Substitutions in a minibinder designed against CoaBC

The target is the bifunctional phosphopantothenoylcysteine decarboxylase/phosphopantothenate--cysteine ligase CoaBC from a Chloroflexota bacterium.

Target sequence: MGKGGDLAGRTVVVSAGGTVEPIDPVRVITNHSSGKMGYALAEAARDRGADVVLVTAPTSLADPALVKVVQVRTAEEMGQAIQEHVTKADALVMAAAVADYRPTETAGQKIKKADDDLNISLAKTTDILKSAKGNFVRVGFAAESQNLVENAKAKVGSKNLDLIAANDITAEGSGFGSDTNKVTLIDRDLAVEELPLLNKYDVSNRILDRVKGLFRD

Starting minibinder sequence: EAEVIQDKDFGDYNILIIEDGLIIAFPKDLGIKKARYEYDPEKNEITVYFDNGETITLRKLSDEENEAYFS

Predicted complex (target, then binder):
Amino acid sequence: MGKGGDLAGRTVVVSAGGTVEPIDPVRVITNHSSGKMGYALAEAARDRGADVVLVTAPTSLADPALVKVVQVRTAEEMGQAIQEHVTKADALVMAAAVADYRPTETAGQKIKKADDDLNISLAKTTDILKSAKGNFVRVGFAAESQNLVENAKAKVGSKNLDLIAANDITAEGSGFGSDTNKVTLIDRDLAVEELPLLNKYDVSNRILDRVKGLFRD
Amino acid sequence: EAEVIQDKDFGDYNILIIEDGLIIAFPKDLGIKKARYEYDPEKNEITVYFDNGETITLRKLSDEENEAYFS
């Protein structure tokens, strides 16, 4: 059923897509994401009356109408864009697949000689959620293959989350690019709610129901 | 050891999925259809051998190096 208008007056920042970390002018490190979950979250929040900022790495998806879309490529760019928008936001939902590593330096030209190897050091990317400053509800995502509840609970604490949405990547219908997702929600009290297999728009509304209860008026 | 994947979501790019979920994307027009990689746990290095003869070595910074890099 419709949730229209219950987020009116709220600002929700959502990240989406897989970041792109250049190795050289032609090759990149990425974290593969269709963007469907983040785009569905942005659309659901919009439909409930929120002012939505969608900070997205490249996807093949059309921009949602009536959503402020901020296009980024790298994890660093995503972090900067998010920091700009969360200072006045009520919630940040990090649904993007942020690459875990980036090259410490990008080669200025593609290496074409077979006997001159390209050697690149990889730094860990900054944890955008942990580093973002402001008084907003913090929602993270995790993809897990084993010990989903235990691992997600640990991330709530270590990443200072109000809520984490953990999906079991081994569950039927939760694969990459799927229109559905099997998600477990865990809040900062470590209360666990296992959702049934739902389409991503319905998962988004279940997440936003929890976020609505967490706003820090 | 690894297969190059043509993925419609990446348009004119192919992808190579590496150990630990690292993914390298590169243009299809390079003509690369196969690649392999080797992981050296002592150096924490991944070496990727593309079938066009090119090689990339990726070294993950240690936790201490990573902290110094961002401090």

All structures and outcomes below are computed predictions, and none has been tested experimentally.

1. The first mutant is L58→I/N66→F. In the starting design, which serves as the initial reference, binder L58 rests against target I120 and L122, while binder N66 lies against target K124 and hydrogen-bonds to its backbone. In terms of predicted binding, the pair is a large step backward. The mutant cannot be placed reliably on the target, so its contacts are unknown. Isoleucine branches closer to the backbone than leucine, and phenylalanine cannot make asparagine's hydrogen bond; either change could be responsible.

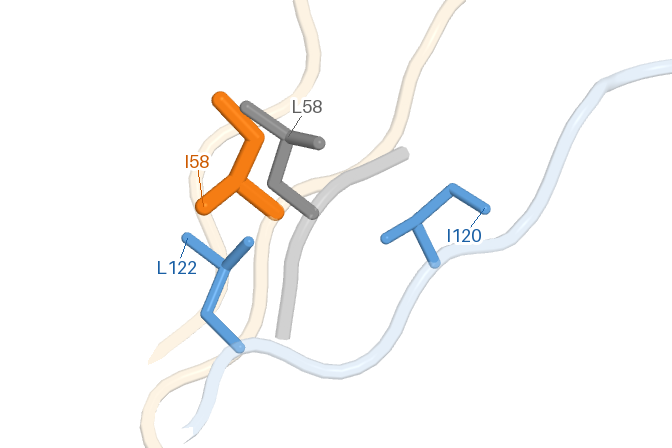
L58→I near target I120 and L122, with the mutant laid onto the earlier pose, the old side chain in gray, the new one in orange and target residues in blue. The close-ups each come from a single predicted structure, whose polar contacts are dashed; the discussion ignores those that don't recur across predictions.

2. I56→L alters a binder strand residue that touches target R27. With this substitution, the binder is predicted to hold the target more tightly, and the mutant becomes the reference. The leucine meets target I23 and L118, and neighbouring binder T55 gains a hydrogen bond to target D117. Moving the branch outward probably lets the side chain reach hydrophobic partners that suit it better than arginine does.

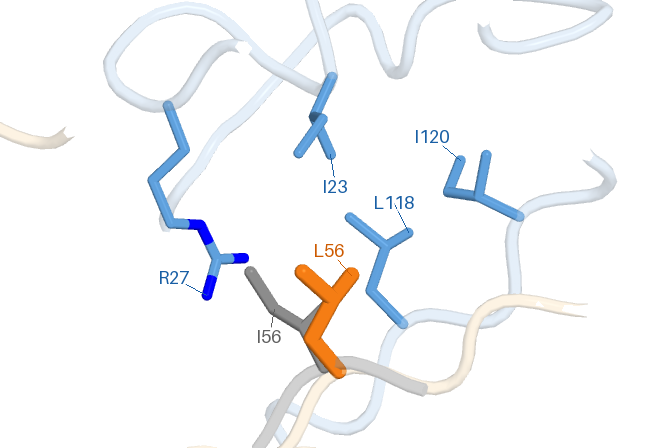
I56→L with target I23, R27, L118 and I120.

3. In Q6→D/E54→S, binder Q6 is a loop residue with no lasting target contact, whereas binder E54 forms a salt bridge with target R27 but also lies against the like-charged target D116. The mutant is predicted to bind better and becomes the reference. Binder D6 stays clear of the target, and S54 only grazes target D116. Relief of charge repulsion may outweigh the lost salt bridge, although a contribution from position 6 cannot be excluded.

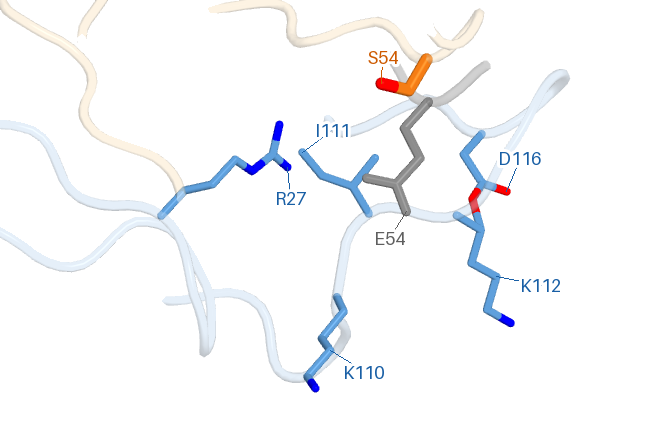
E54→S with target R27, K110, I111, K112 and D116.

4. A25→R/N66→A changes binder A25, which pairs through its backbone with target V28, and binder N66, the partner of target K124. When both are introduced, predicted binding declines sharply, and the reference is retained. The binder adopts a different pose: its R25 makes backbone hydrogen bonds to target I120 and L122 and touches S121, while its A66 merely brushes target P25. Arginine may be too large for the original strand pairing, or losing the asparagine may release the binder's helix from the target.

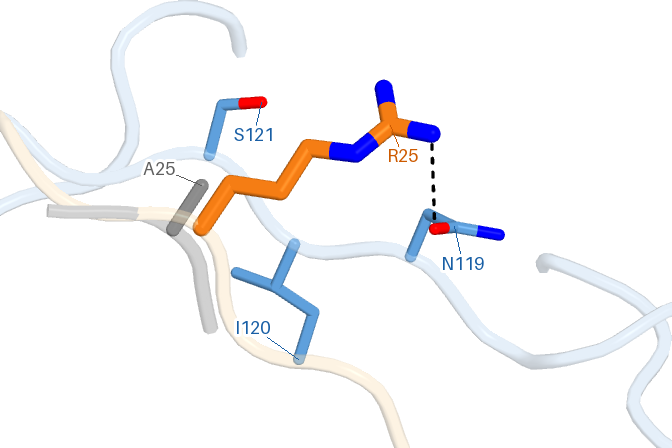
A25→R with target N119, I120 and S121, the old binder laid onto the new pose.

5. The next mutant is F50→L/Y69→K. Binder F50 has only marginal contact with target R27; binder Y69, in the helix, lies against target T104 and A123 and hydrogen-bonds to the T104 backbone. The substitutions are predicted to weaken the interface greatly and are dropped. Binder L50 remains marginal, and K69 keeps only the contact with target T104. Binder G21 also loses its backbone bond to target D100, and binder L22 leaves target I29 and L122. A flexible lysine is plausibly a poor replacement for tyrosine's ring and hydroxyl, but the smaller residue at 50 could also disturb the fold.

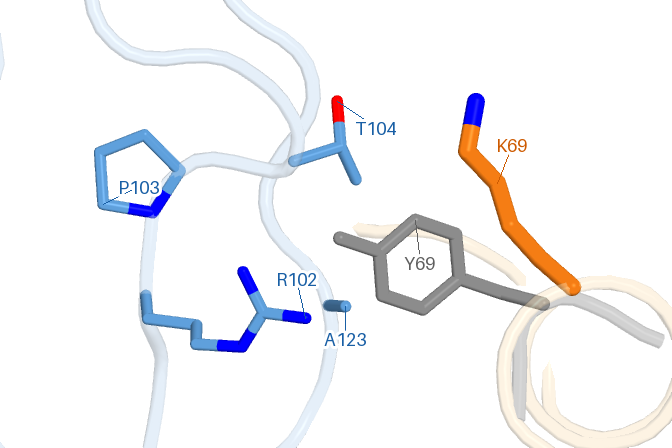
Y69→K with target R102, P103, T104 and A123.

6. I23→M/F70→D replaces binder I23, which pairs with the backbone of target T30 and touches T30, N31 and H32, and binder F70, which lies against target A123 and K124. Predicted binding is on par with that of the reference, which stays in place. Methionine preserves the contacts of position 23, whereas the aspartate has no stable partner. This suggests that the strand pairing tolerates another hydrophobic side chain and that the phenylalanine contributes little.

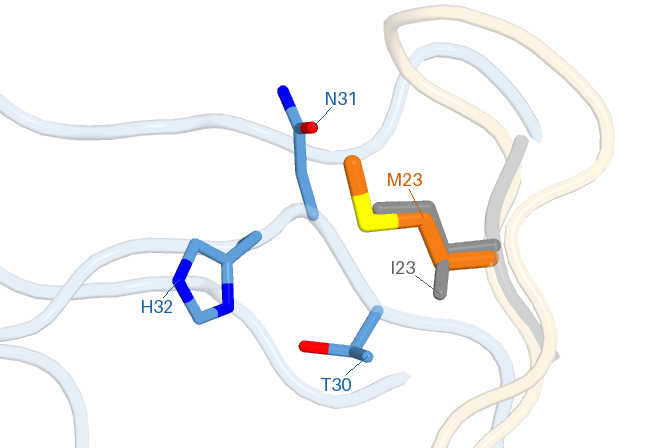
I23→M with target T30, N31 and H32.

7. A2→G/N14→Y affects a binder loop position and a first-strand position, neither in regular contact with the target. In terms of predicted binding, the pair is neither a gain nor a loss, and it is not kept. The new residues also remain off the interface, which probably explains the result. Elsewhere, binder I24 settles against target I23, while binder G21 loses its bond to target D100 and binder L22 leaves target L122, so those losses need not be costly.

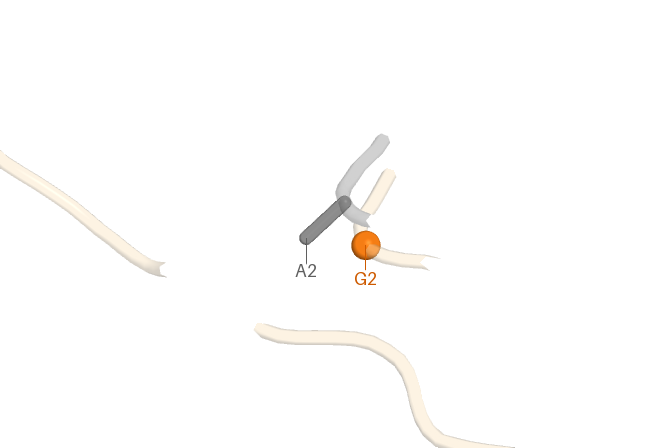
A2→G, with no target residue near enough to be drawn.

8. In G53→F/L56→F, binder G53 has no persistent target contact, and binder L56 touches target I23 and L118. With both substitutions, the binder is expected to hold the target about as tightly, so the reference stands. Binder F53 reaches target K110, and F56 contacts target I23, R27, L118 and I120. Binder F10, I24 and L30 gain contacts with target N31, I23 and V26, respectively, but binder G21 parts from target D100 and binder L22 from target I29 and Y101. Gains and losses may cancel.

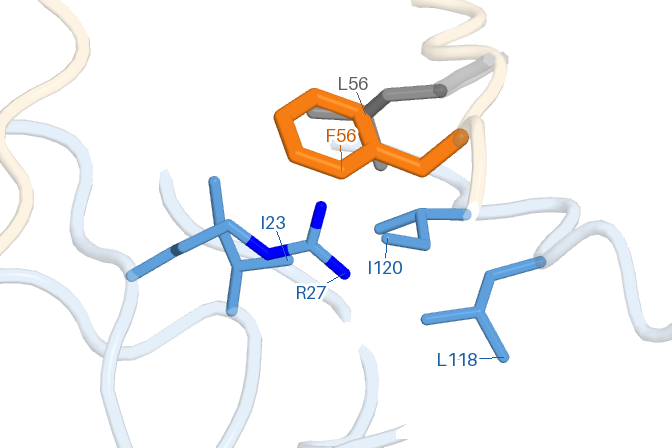
L56→F with target I23, R27, L118 and I120.

9. F70→E alone replaces the binder ring next to target A123 and K124. This mutant is predicted to bind about as well as the reference and is not adopted. The glutamate only skims target K124, forming no salt bridge. Binder Y69 gains contact with target R102, while binder G21 separates from target D100 and binder L22 from target I29 and L122. As with aspartate, the phenylalanine seems dispensable, and an acid near the lysine offers no evident advantage.

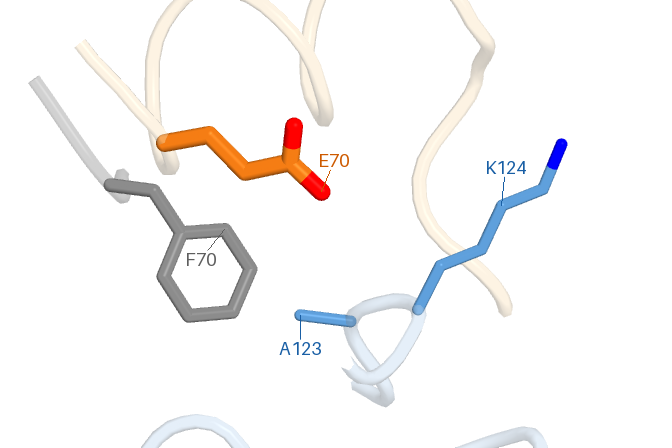
F70→E with target A123 and K124.

10. T57→R changes a binder strand residue that pairs with the backbones of target L118 and I120 and both touches and hydrogen-bonds to target N119. When it is introduced, predicted binding holds steady, and the reference is unchanged. Arginine loses the hydrogen bond to N119 but still lies against that residue and keeps the strand pairing. The main chain therefore seems to do most of the work here.

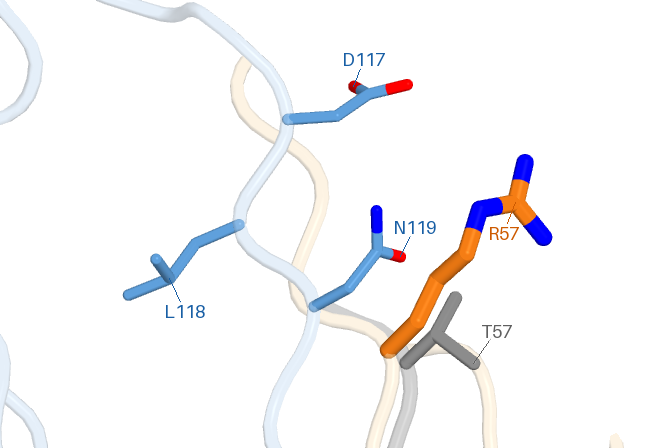
T57→R with target D117, L118 and N119.

11. L56→F is now made alone, replacing the binder leucine that meets target I23 and L118. The substitution is predicted to weaken the interface and is rejected. The ring retains both partners and adds target R27, while binder I24 and Y69 gain contacts with target I23 and R102, respectively. However, binder T55 loses its backbone bonds to target D116 and L118 and its hydrogen bond to D117. The bulkier side chain may pry this end of the strand pairing apart, a cost that G53→F perhaps offset in mutant 8.

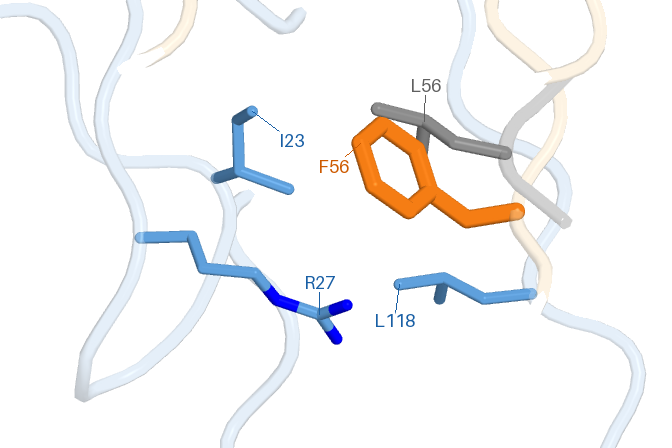
L56→F with target I23, R27 and L118.

12. L56→Y places tyrosine at the same binder position, beside target I23 and L118. Predicted binding is weaker than that of the reference, and leucine stays. The tyrosine hydrogen-bonds to target R27 and touches L118, but no longer meets target I23. Hydrogen bonds from binder T55 to target D117 and from binder D7 to target H32 also disappear. An aromatic ring again appears to fit less well than leucine, even with a new polar contact.

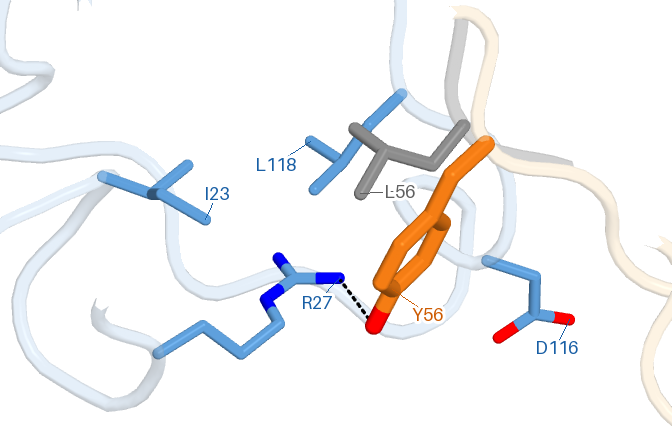
L56→Y with target I23, R27, D116 and L118.

13. I24→F/S54→A alters binder I24, in light contact with target I23 and V28, and binder S54, which grazes target D116. In terms of predicted binding, this is a step backward, and it is not carried forward. Binder F24 presses against target I23 and R27, and A54 lightly touches target D116 and D117. Binder L56 shifts from target I23 to I120, suggesting that the new ring competes for its space, though removal of the serine hydroxyl may also matter.

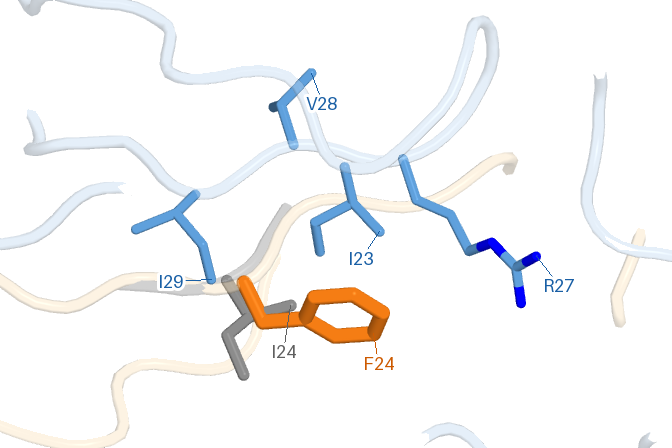
I24→F with target I23, R27, V28 and I29.

14. L22→V/I24→T changes binder L22, which rests against target I29, Y101 and L122, together with the lightly engaged binder I24 on the same strand. With this pair, the binder is predicted to hold the target far less tightly, and the reference remains. No dependable binding arrangement emerges. Shortening one side chain and making the other polar may deplete the hydrophobic face of the strand, but their effects cannot be separated.

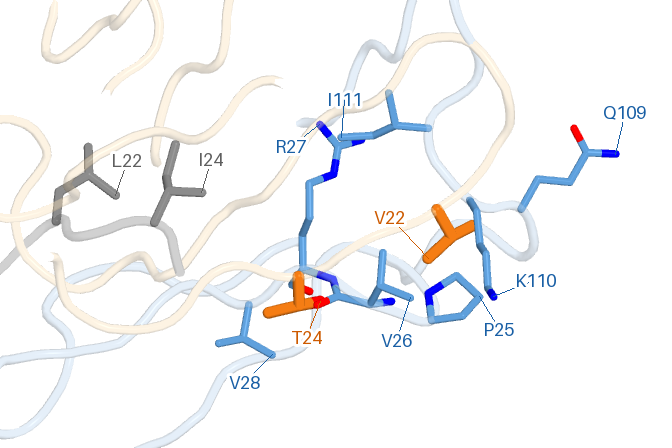
L22→V/I24→T laid onto the earlier pose, with target P25, V26, R27, V28, Q109, K110 and I111.

15. F70→Y adds a hydroxyl to the binder ring that lies against target A123 and K124. The mutant is predicted to bind better and becomes the reference. Tyrosine stays against A123 and hydrogen-bonds to the K124 backbone. It probably succeeds by combining ring contact with a polar anchor, which phenylalanine, aspartate and glutamate did not provide.

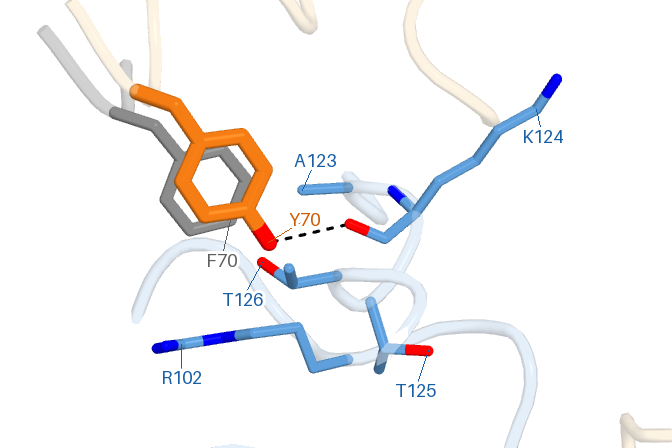
F70→Y with target R102, A123, K124, T125 and T126.

16. D9→P/Y70→Q replaces binder D9, a loop residue touching target S34, and binder Y70, with its contacts to target A123 and K124. When the pair is introduced, predicted binding declines steeply, and the reference is kept. Binder P9 only brushes target H32, while Q70 keeps the bond to the K124 backbone but loses A123. Binder G21 and L22 also part from target D100 and I29, respectively. Since acids at 70 were tolerated in place of phenylalanine, proline's constraint on the loop is a plausible cause, though it is not tested alone.

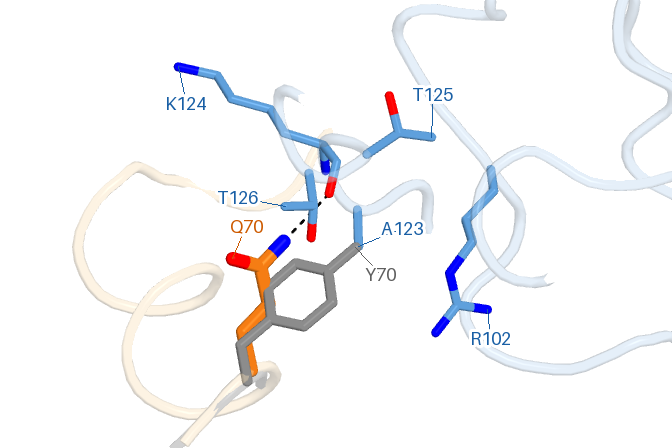
Y70→Q with target R102, A123, K124, T125 and T126.

The best design overall is mutant 15, which carries Q6→D/E54→S/I56→L/F70→Y. It is predicted to bind far better than the starting design, and its interface is modelled with confidence.

Final sequence: EAEVIDDKDFGDYNILIIEDGLIIAFPKDLGIKKARYEYDPEKNEITVYFDNGSTLTLRKLSDEENEAYYS

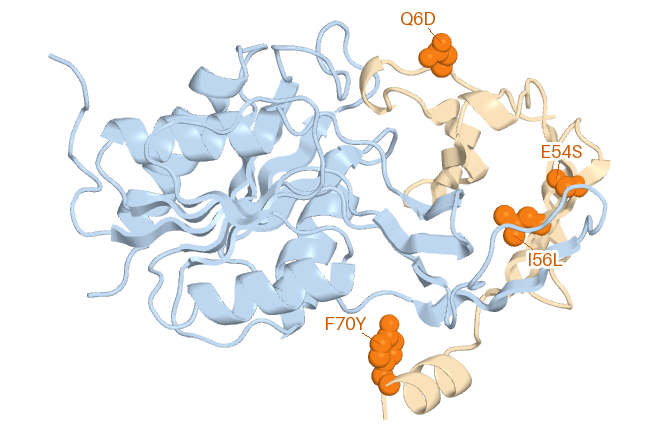
The whole final complex, with the target in pale blue, the binder in pale orange and side chains that differ from the start as orange spheres.

For this target, the predictions favor a binder that pairs with two exposed strands. Binder I23 and A25 bond to the backbones of target T30 and V28, while binder T55, T57, R59 and L61 follow the target backbone from D116 to L122. Side chains can vary at some of these positions, with methionine tolerated at 23 and arginine at 57. The associated hydrophobic surface favors aliphatic residues, most clearly leucine at binder position 56 against target I23 and L118, where isoleucine, tyrosine and phenylalanine on its own all fare worse. Binder L22, I24 and L58 are best retained, although each was changed only alongside another residue.

At the margins, the predictions favor a small neutral serine at binder position 54, near target D116, with the caveat that it arrived together with D6. In the helix, they favor side chains that both lie against the target and hydrogen-bond to its backbone: binder N66 and Y70 at target K124, and binder Y69 at target T104. Arginine at 25, proline at 9, lysine at 69 and nonpolar residues at 66 all occur in double mutants with large predicted losses, and are best avoided even though none is individually shown to be the cause.